The target is a bacterial toxin of the RelE/StbE family, an mRNA-cleaving protein from a type II toxin-antitoxin system.

Target sequence: MAYQVRIAKSATREIRSLDPQVKERIKVKLRWLGDNAEKVIHHRLSGLVLNQKEVFRLRVGDWRVFYLLSHENKEIQVLTVIHRSEAYRSLP

The binder is a 122-residue nanobody, numbered sequentially rather than by an antibody scheme.

Starting nanobody: QVQLVESGGGLVQAGGSLRLSCAASGLTSTPITMGWFRQAPGKEREFVAAIVLVAGAKYADSVKGRFTISRDNSKNTQYLQMNSLKPEDTAVYYCAASDGSLYRLESAYGYWGQGTQVTVSS

The site on the target includes a largely hydrophobic group of strand residues, among them L48, L50, F66, L79, T80, V81 and I82. Around these lie a helix bearing S10, R13 and E14, a loop bearing N51, and another helical stretch with E86 and A87. In the starting design, the nanobody's CDR1 meets L50 and N51, CDR2 meets the hydrophobic strands and E86, and CDR3 reaches from S10 across T80 to E86.

All structures and binding outcomes here are computed predictions, untested by experiment. Each trial makes one or more swaps in the baseline, the best design so far, and only swaps that improve on it are carried forward. Swapped residues always belong to the nanobody.

## Trial 1: P31L

P31L, in CDR1, is predicted to impair binding. The proline has no steady contact with the target, and the leucine only grazes target L50. Meanwhile, nanobody T30, Y103 and S107 lose hydrogen bonds to target N51, E86 and R13, respectively. Proline restricts backbone motion, so it may help position CDR1 in this sequence, though the distant losses have no obvious cause.

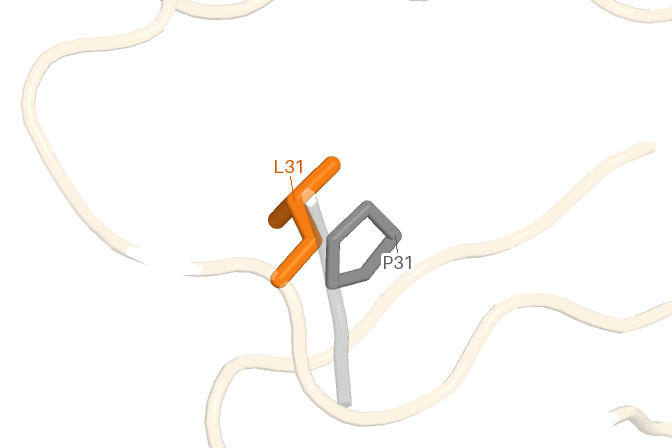
P31L, with no target residue near enough to draw; close-ups show the old side chain in gray, the new in orange and target residues in blue. These views use one predicted model apiece and draw its polar contacts as dashes; the text follows the consensus of the predictions, so the two can differ.

## Trial 2: G100R+L102S

G100R+L102S, in CDR3, is predicted to be strongly deleterious. In the baseline, G100 lightly touches target S10, E14 and T80, and L102 rests against E14. The variant has no reliable docked position. Arginine may not fit where glycine sits, or serine may cover E14 too poorly; the pair cannot distinguish these explanations.

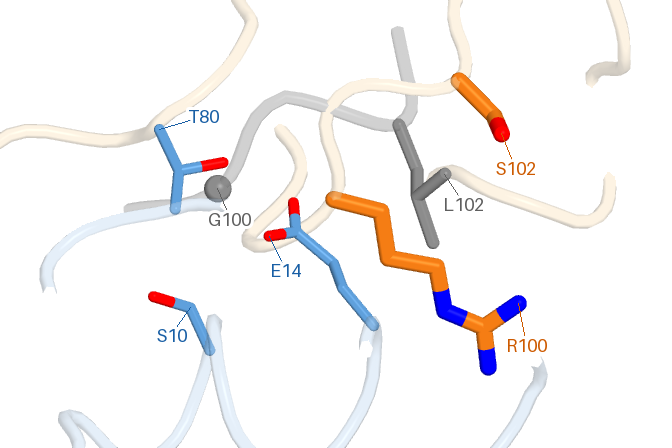
G100R+L102S beside target S10, E14 and T80.

## Trial 3: S107V

With S107V in CDR3, predicted affinity is much lower. Serine hydrogen-bonds to target R13 through its side chain and backbone, whereas valine, lacking a hydroxyl, merely brushes it. Nanobody V54 gains a backbone hydrogen bond with target Y88. A purely hydrophobic side chain may be ill suited beside the charged R13, but the contacts alone do not account for so large an effect.

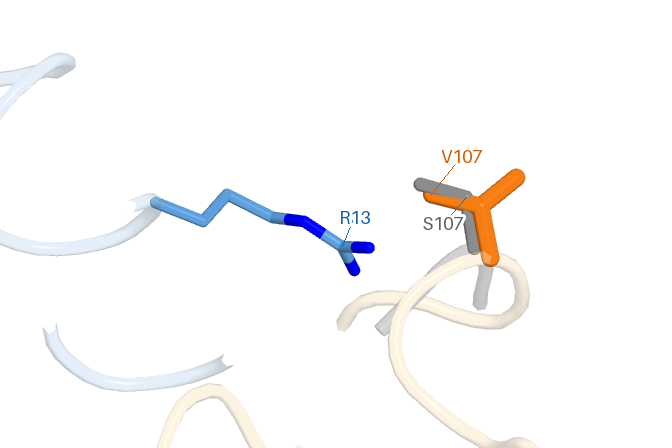
S107V beside target R13.

## Trial 4: S29Q+G56D+G100E+S107N

S29Q+G56D+G100E+S107N is predicted to destabilize the complex severely. The swaps span all the CDRs: S29 lies by target N51, G56 by Y88 and G100 by S10, E14 and T80, while S107 bonds to R13. No dependable binding mode emerges. Glutamate at 100 could crowd the site and repel target E14, but any of the swaps may contribute.

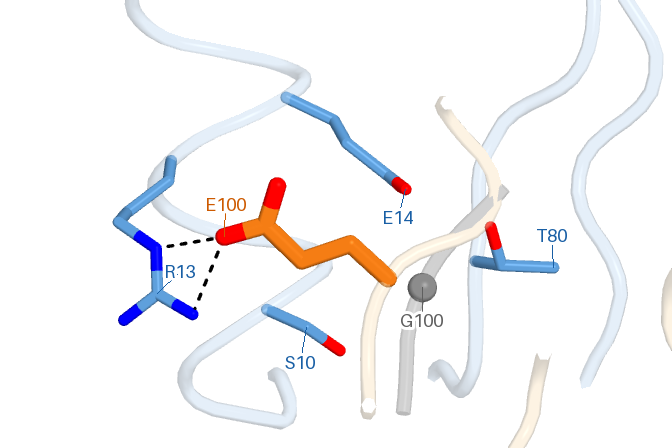
G100E among target S10, R13, E14 and T80.

## Trial 5: V54M+D99E

V54M+D99E is predicted to improve binding. In CDR2, V54 contacts target L48, F66 and I82. Methionine keeps these, extends to T80 and forms a backbone hydrogen bond with Y88, while neighboring A55 settles against target A87. In CDR3, E99 preserves the backbone bond that D99 makes to target S10.

A longer, flexible side chain plausibly fills the hydrophobic patch better, although its effect is not separated from that of D99E. Both swaps enter the baseline.

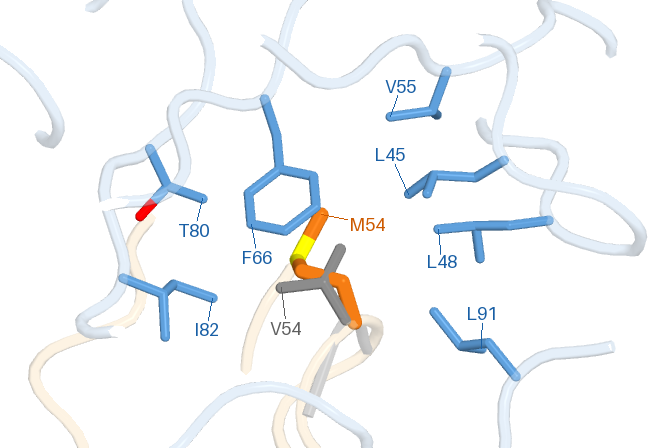
V54M among target L45, L48, V55, F66, T80, I82 and L91.

## Trial 6: A55Y

A55Y, in CDR2, is predicted to impair binding greatly. The alanine methyl group sits against target A87, and with tyrosine the nanobody cannot be placed with confidence. Since this is the only swap, the likely reading is that the space beside A87 is too tight for an aromatic ring.

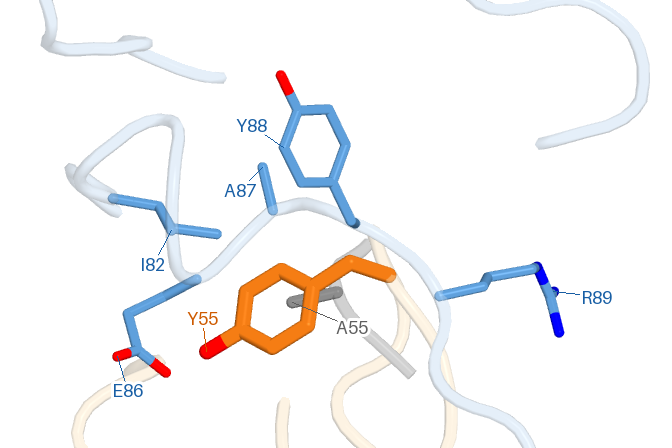
A55Y near target I82, E86, A87, Y88 and R89.

## Trial 7: Y103R+A108S

For Y103R+A108S, in CDR3, predicted affinity falls sharply. Y103 lies against target E86 and hydrogen-bonds to it, while A108 only skims R13. The variant's placement is uncertain. Arginine might seem a natural partner for glutamate, but complementary charge may not replace the fit of the tyrosine ring. A contribution from A108S cannot be excluded.

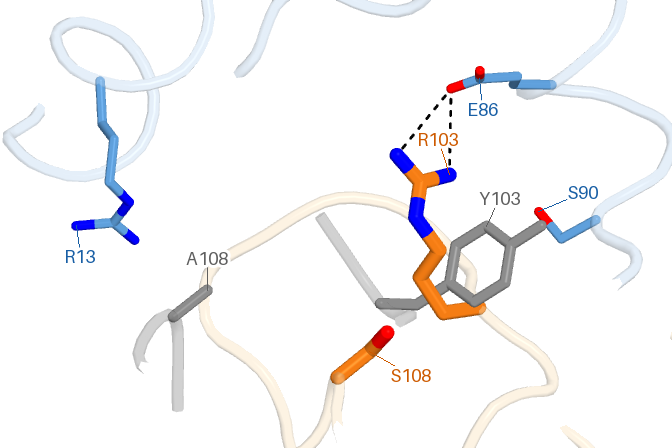
Y103R+A108S near target R13, E86 and S90.

## Trial 8: S101D

S101D, in CDR3, is predicted to be highly deleterious. The serine is closely surrounded: it hydrogen-bonds to target E14 and T80 through both backbone and side chain, bonds to the V81 backbone, and nestles against T80 and I82. Aspartate yields no credible docking. It is larger, cannot donate a side-chain hydrogen bond when ionized, and brings negative charge toward E14, all of which probably disfavor it.

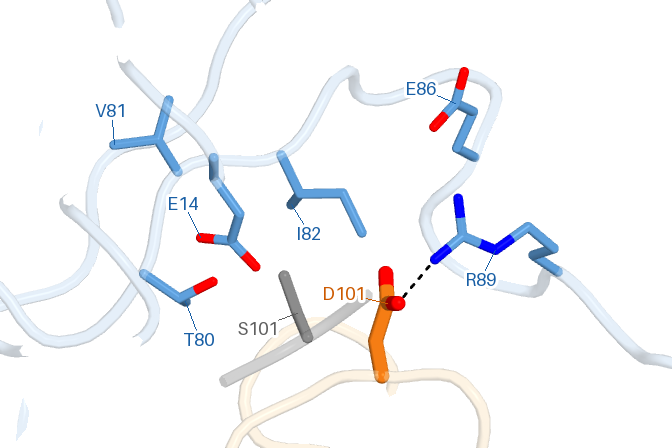
S101D amid target E14, T80, V81, I82, E86 and R89.

## Trial 9: L53F+M54Y

L53F+M54Y, in CDR2, is predicted to destabilize the complex markedly. L53 contacts target L48, and M54 spreads across L48, F66, T80 and I82. With aromatic rings at both positions, no convincing arrangement is found. Shape seems to matter on this hydrophobic surface, and one or both rigid rings may be too bulky.

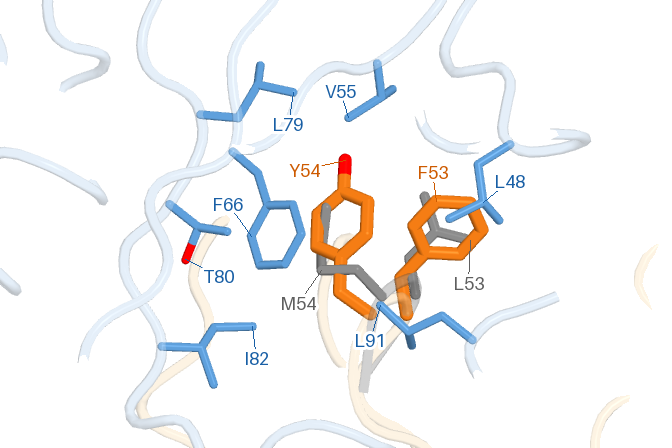
L53F+M54Y near target L48, V55, F66, L79, T80, I82 and L91.

## Trial 10: S29T+A55G

S29T+A55G is predicted to be neutral. In CDR1, threonine turns a glancing contact with target N51 into closer packing. In CDR2, glycine gives up the methyl contact with A87 and only skirts E86, A87 and Y88. These effects may cancel, or both may be small. The baseline keeps S29 and A55.

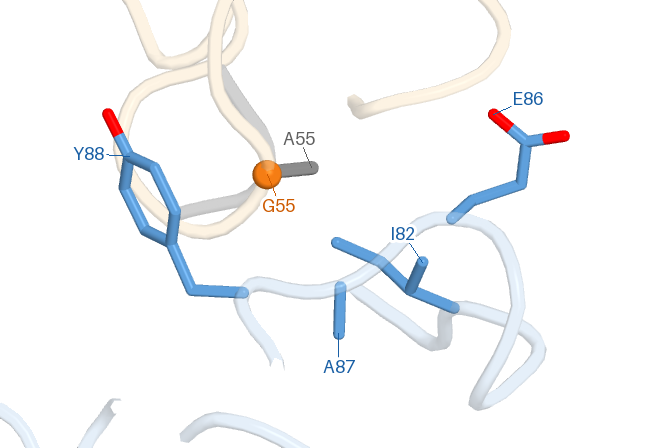
A55G near target I82, E86, A87 and Y88.

## Trial 11: T30I+A55N+G56N+L105S

Predicted affinity is far lower for T30I+A55N+G56N+L105S. I30 contacts target L50 and N51 but lacks the backbone hydrogen bond from T30 to N51. N55 loses hold of A87, N56 grazes A87 where glycine grazed Y88, and S105 loses a faint contact with R13.

The nanobody also shifts. L53 reaches target F66, but M54 leaves F66, T80 and I82. That displacement may explain much of the loss, though it cannot be traced to one swap.

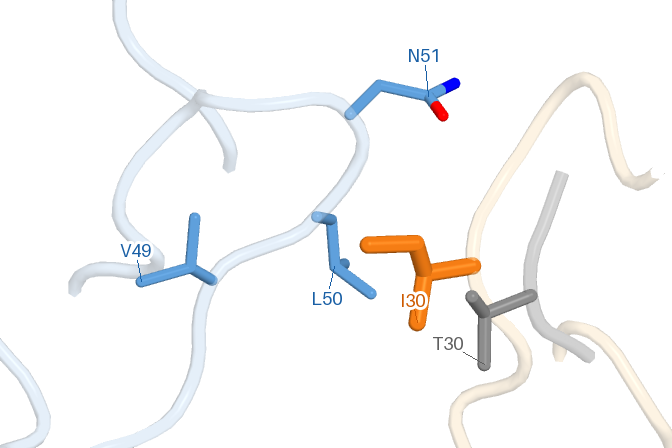
T30I beside target V49, L50 and N51.

## Trial 12: K58Y

K58Y, in CDR2, is predicted to be deleterious. Tyrosine retains the hydrogen bond from lysine to the target E86 backbone and adds packing against R89. Nanobody A55 gains a backbone bond with target S90 but leaves A87, and Y103 loses its hydrogen bond and packing with E86. The new contacts apparently do not repay the disruption around this acidic residue.

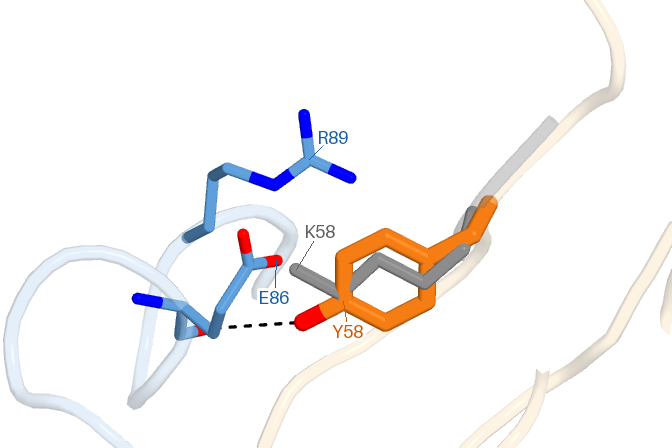
K58Y beside target E86 and R89.

## Trial 13: L102I+S107T

L102I+S107T, in CDR3, leaves predicted affinity essentially unchanged and is not retained. Isoleucine rests against target E14 as leucine does, while threonine loses the serine's hydrogen bonds to R13. Those bonds therefore appear dispensable here, which suggests that their loss is not the whole explanation for S107V.

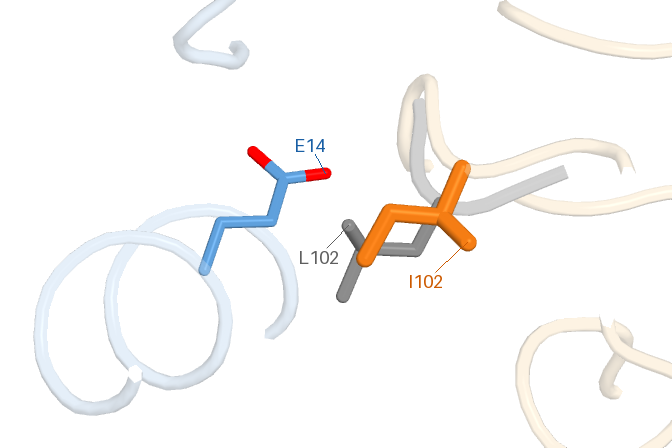
L102I beside target E14.

## Trial 14: L102R

L102R is predicted to stabilize the complex. Arginine maintains the packing against target E14 and adds a hydrogen bond to the V81 backbone, although nanobody S107 loses its backbone bond to R13. The long side chain seems to supply both the nonpolar bulk of leucine and a polar tip. Its positive charge may also suit E14, though no salt bridge is seen. R102 joins the baseline.

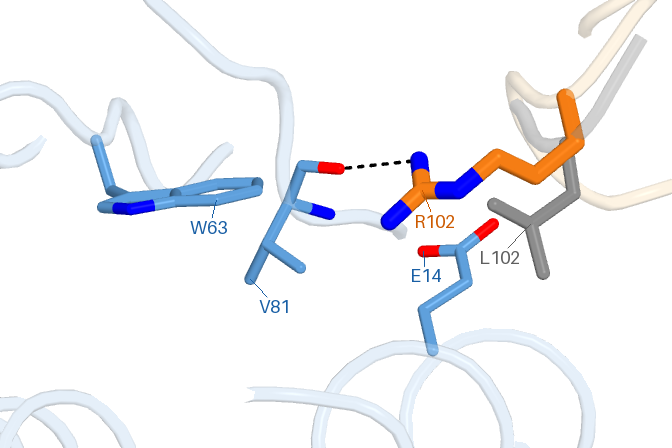
L102R near target E14, W63 and V81.

## Trial 15: T30S+L53G

T30S+L53G is predicted to impair binding severely. In the baseline, T30 contacts target L50 and bonds through its backbone to N51, while L53 leans on L48. The variant has no well-defined position on the target. Both swaps remove nonpolar material beside the target leucines, and glycine may also loosen CDR2, so either could be responsible.

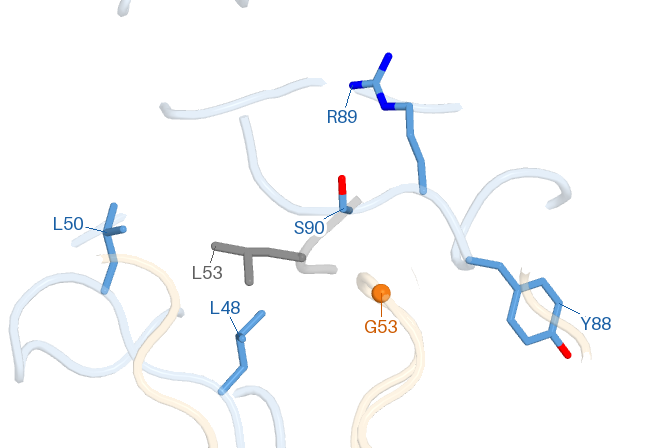
L53G near target L48, L50, Y88, R89 and S90.

## Trial 16: M54V+E99L

M54V+E99L is predicted to be strongly deleterious. Valine keeps target F66 and the backbone bond with Y88 but no longer reaches T80 or I82. Elsewhere, nanobody I32 loses packing with T80, A55 with A87, and S101 with I82. L99 still makes the backbone bond to target S10. The pattern supports a role for methionine's reach, but removing the charge at 99 may also matter.

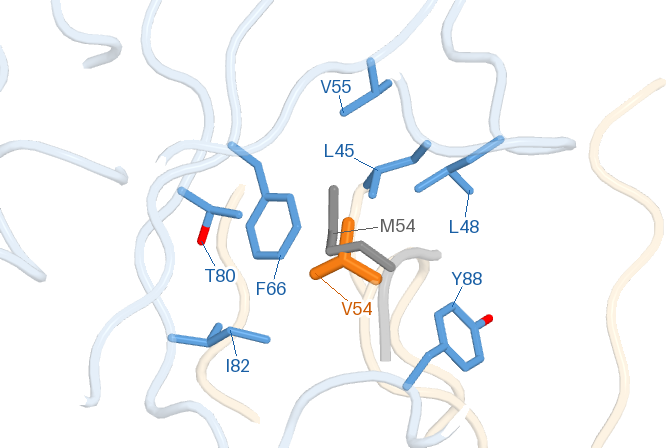
M54V among target L45, L48, V55, F66, T80, I82 and Y88.

## Trial 17: S29R+A55S+K58R+S101T

With S29R+A55S+K58R+S101T, predicted affinity drops steeply. In the baseline, S29 is near target N51, A55 contacts A87, K58 forms a salt bridge with E86, and S101 bonds to E14, T80 and V81. The variant cannot be docked reliably. Even threonine's extra methyl might crowd position 101, but the other swaps prevent a firm conclusion.

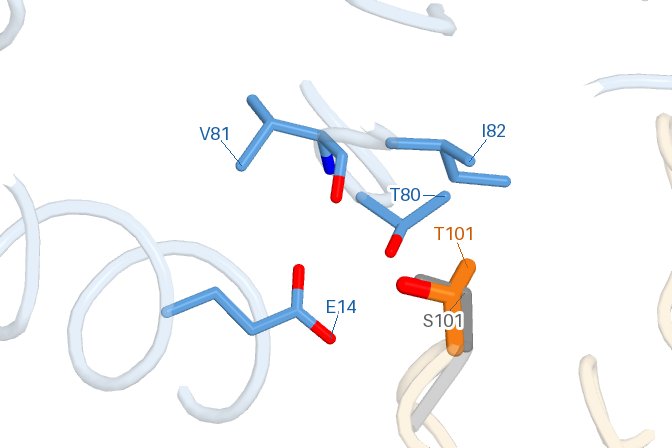
S101T near target E14, T80, V81 and I82, with the variant superimposed on the earlier design's pose.

## Trial 18: S29N+P31L+M34T+L105T

S29N+P31L+M34T+L105T is predicted to be beneficial. Where serine only brushes target N51, asparagine packs against it and forms a hydrogen bond, as suits a pair of amides. L31 grazes L50, and positions 34 and 105 make no steady contact before or after. Nanobody L53 takes up packing with L50 as T30 loses it, and A55 loses its packing with A87.

N29 offers the most visible explanation, but its effect is not isolated. P31L, predicted to be deleterious alone, may be tolerated in this setting or outweighed by its companions. All four swaps are kept.

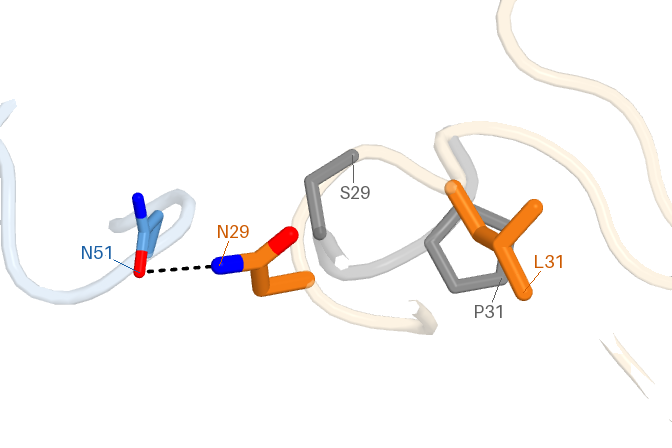
S29N+P31L with target N51.

## What the target favors

The best design overall is that of trial 18, which carries S29N+P31L+M34T+V54M+D99E+L102R+L105T. Its interface is modelled with confidence, and its predicted affinity is much higher than that of the starting nanobody.

Final nanobody: QVQLVESGGGLVQAGGSLRLSCAASGLTNTLITTGWFRQAPGKEREFVAAIVLMAGAKYADSVKGRFTISRDNSKNTQYLQMNSLKPEDTAVYYCAASEGSRYRTESAYGYWGQGTQVTVSS

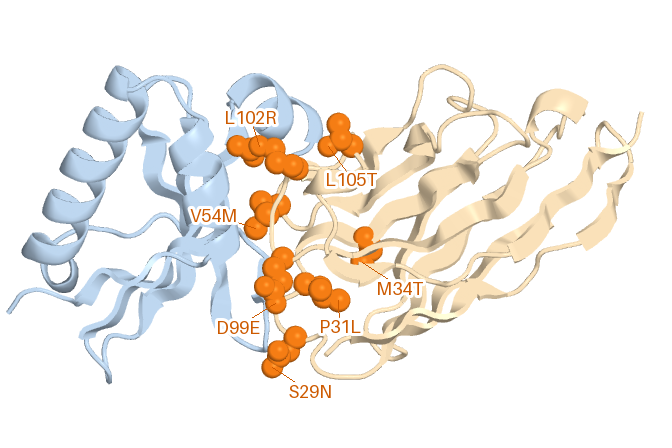
The final complex, with the target in pale blue, the nanobody in pale orange and side chains that differ from the start as orange spheres.

The predictions favor aliphatic side chains over the target's strands: nanobody I32 against L79 and T80, L53 against L48 and L50, and a long, flexible M54 across F66, T80 and I82. In CDR3, they favor a small serine at 101, bonded to target E14 and T80, and arginine at 102, lying along E14 and reaching the V81 backbone.

Polar partners complete the modelled interface. Target E86 receives salt bridges from nanobody K58 and R104 and a hydrogen bond from Y103. N29 pairs with target N51, and E99 meets S10 through its backbone, leaving its side-chain preference less certain.

The single swaps argue against negative charge at 101, a bulky ring at 55, tyrosine at 58 and valine at 107. Less directly, the combined swaps suggest keeping glycine at 100 and tyrosine at 103, and avoiding both paired aromatics and shortened side chains at 53 and 54.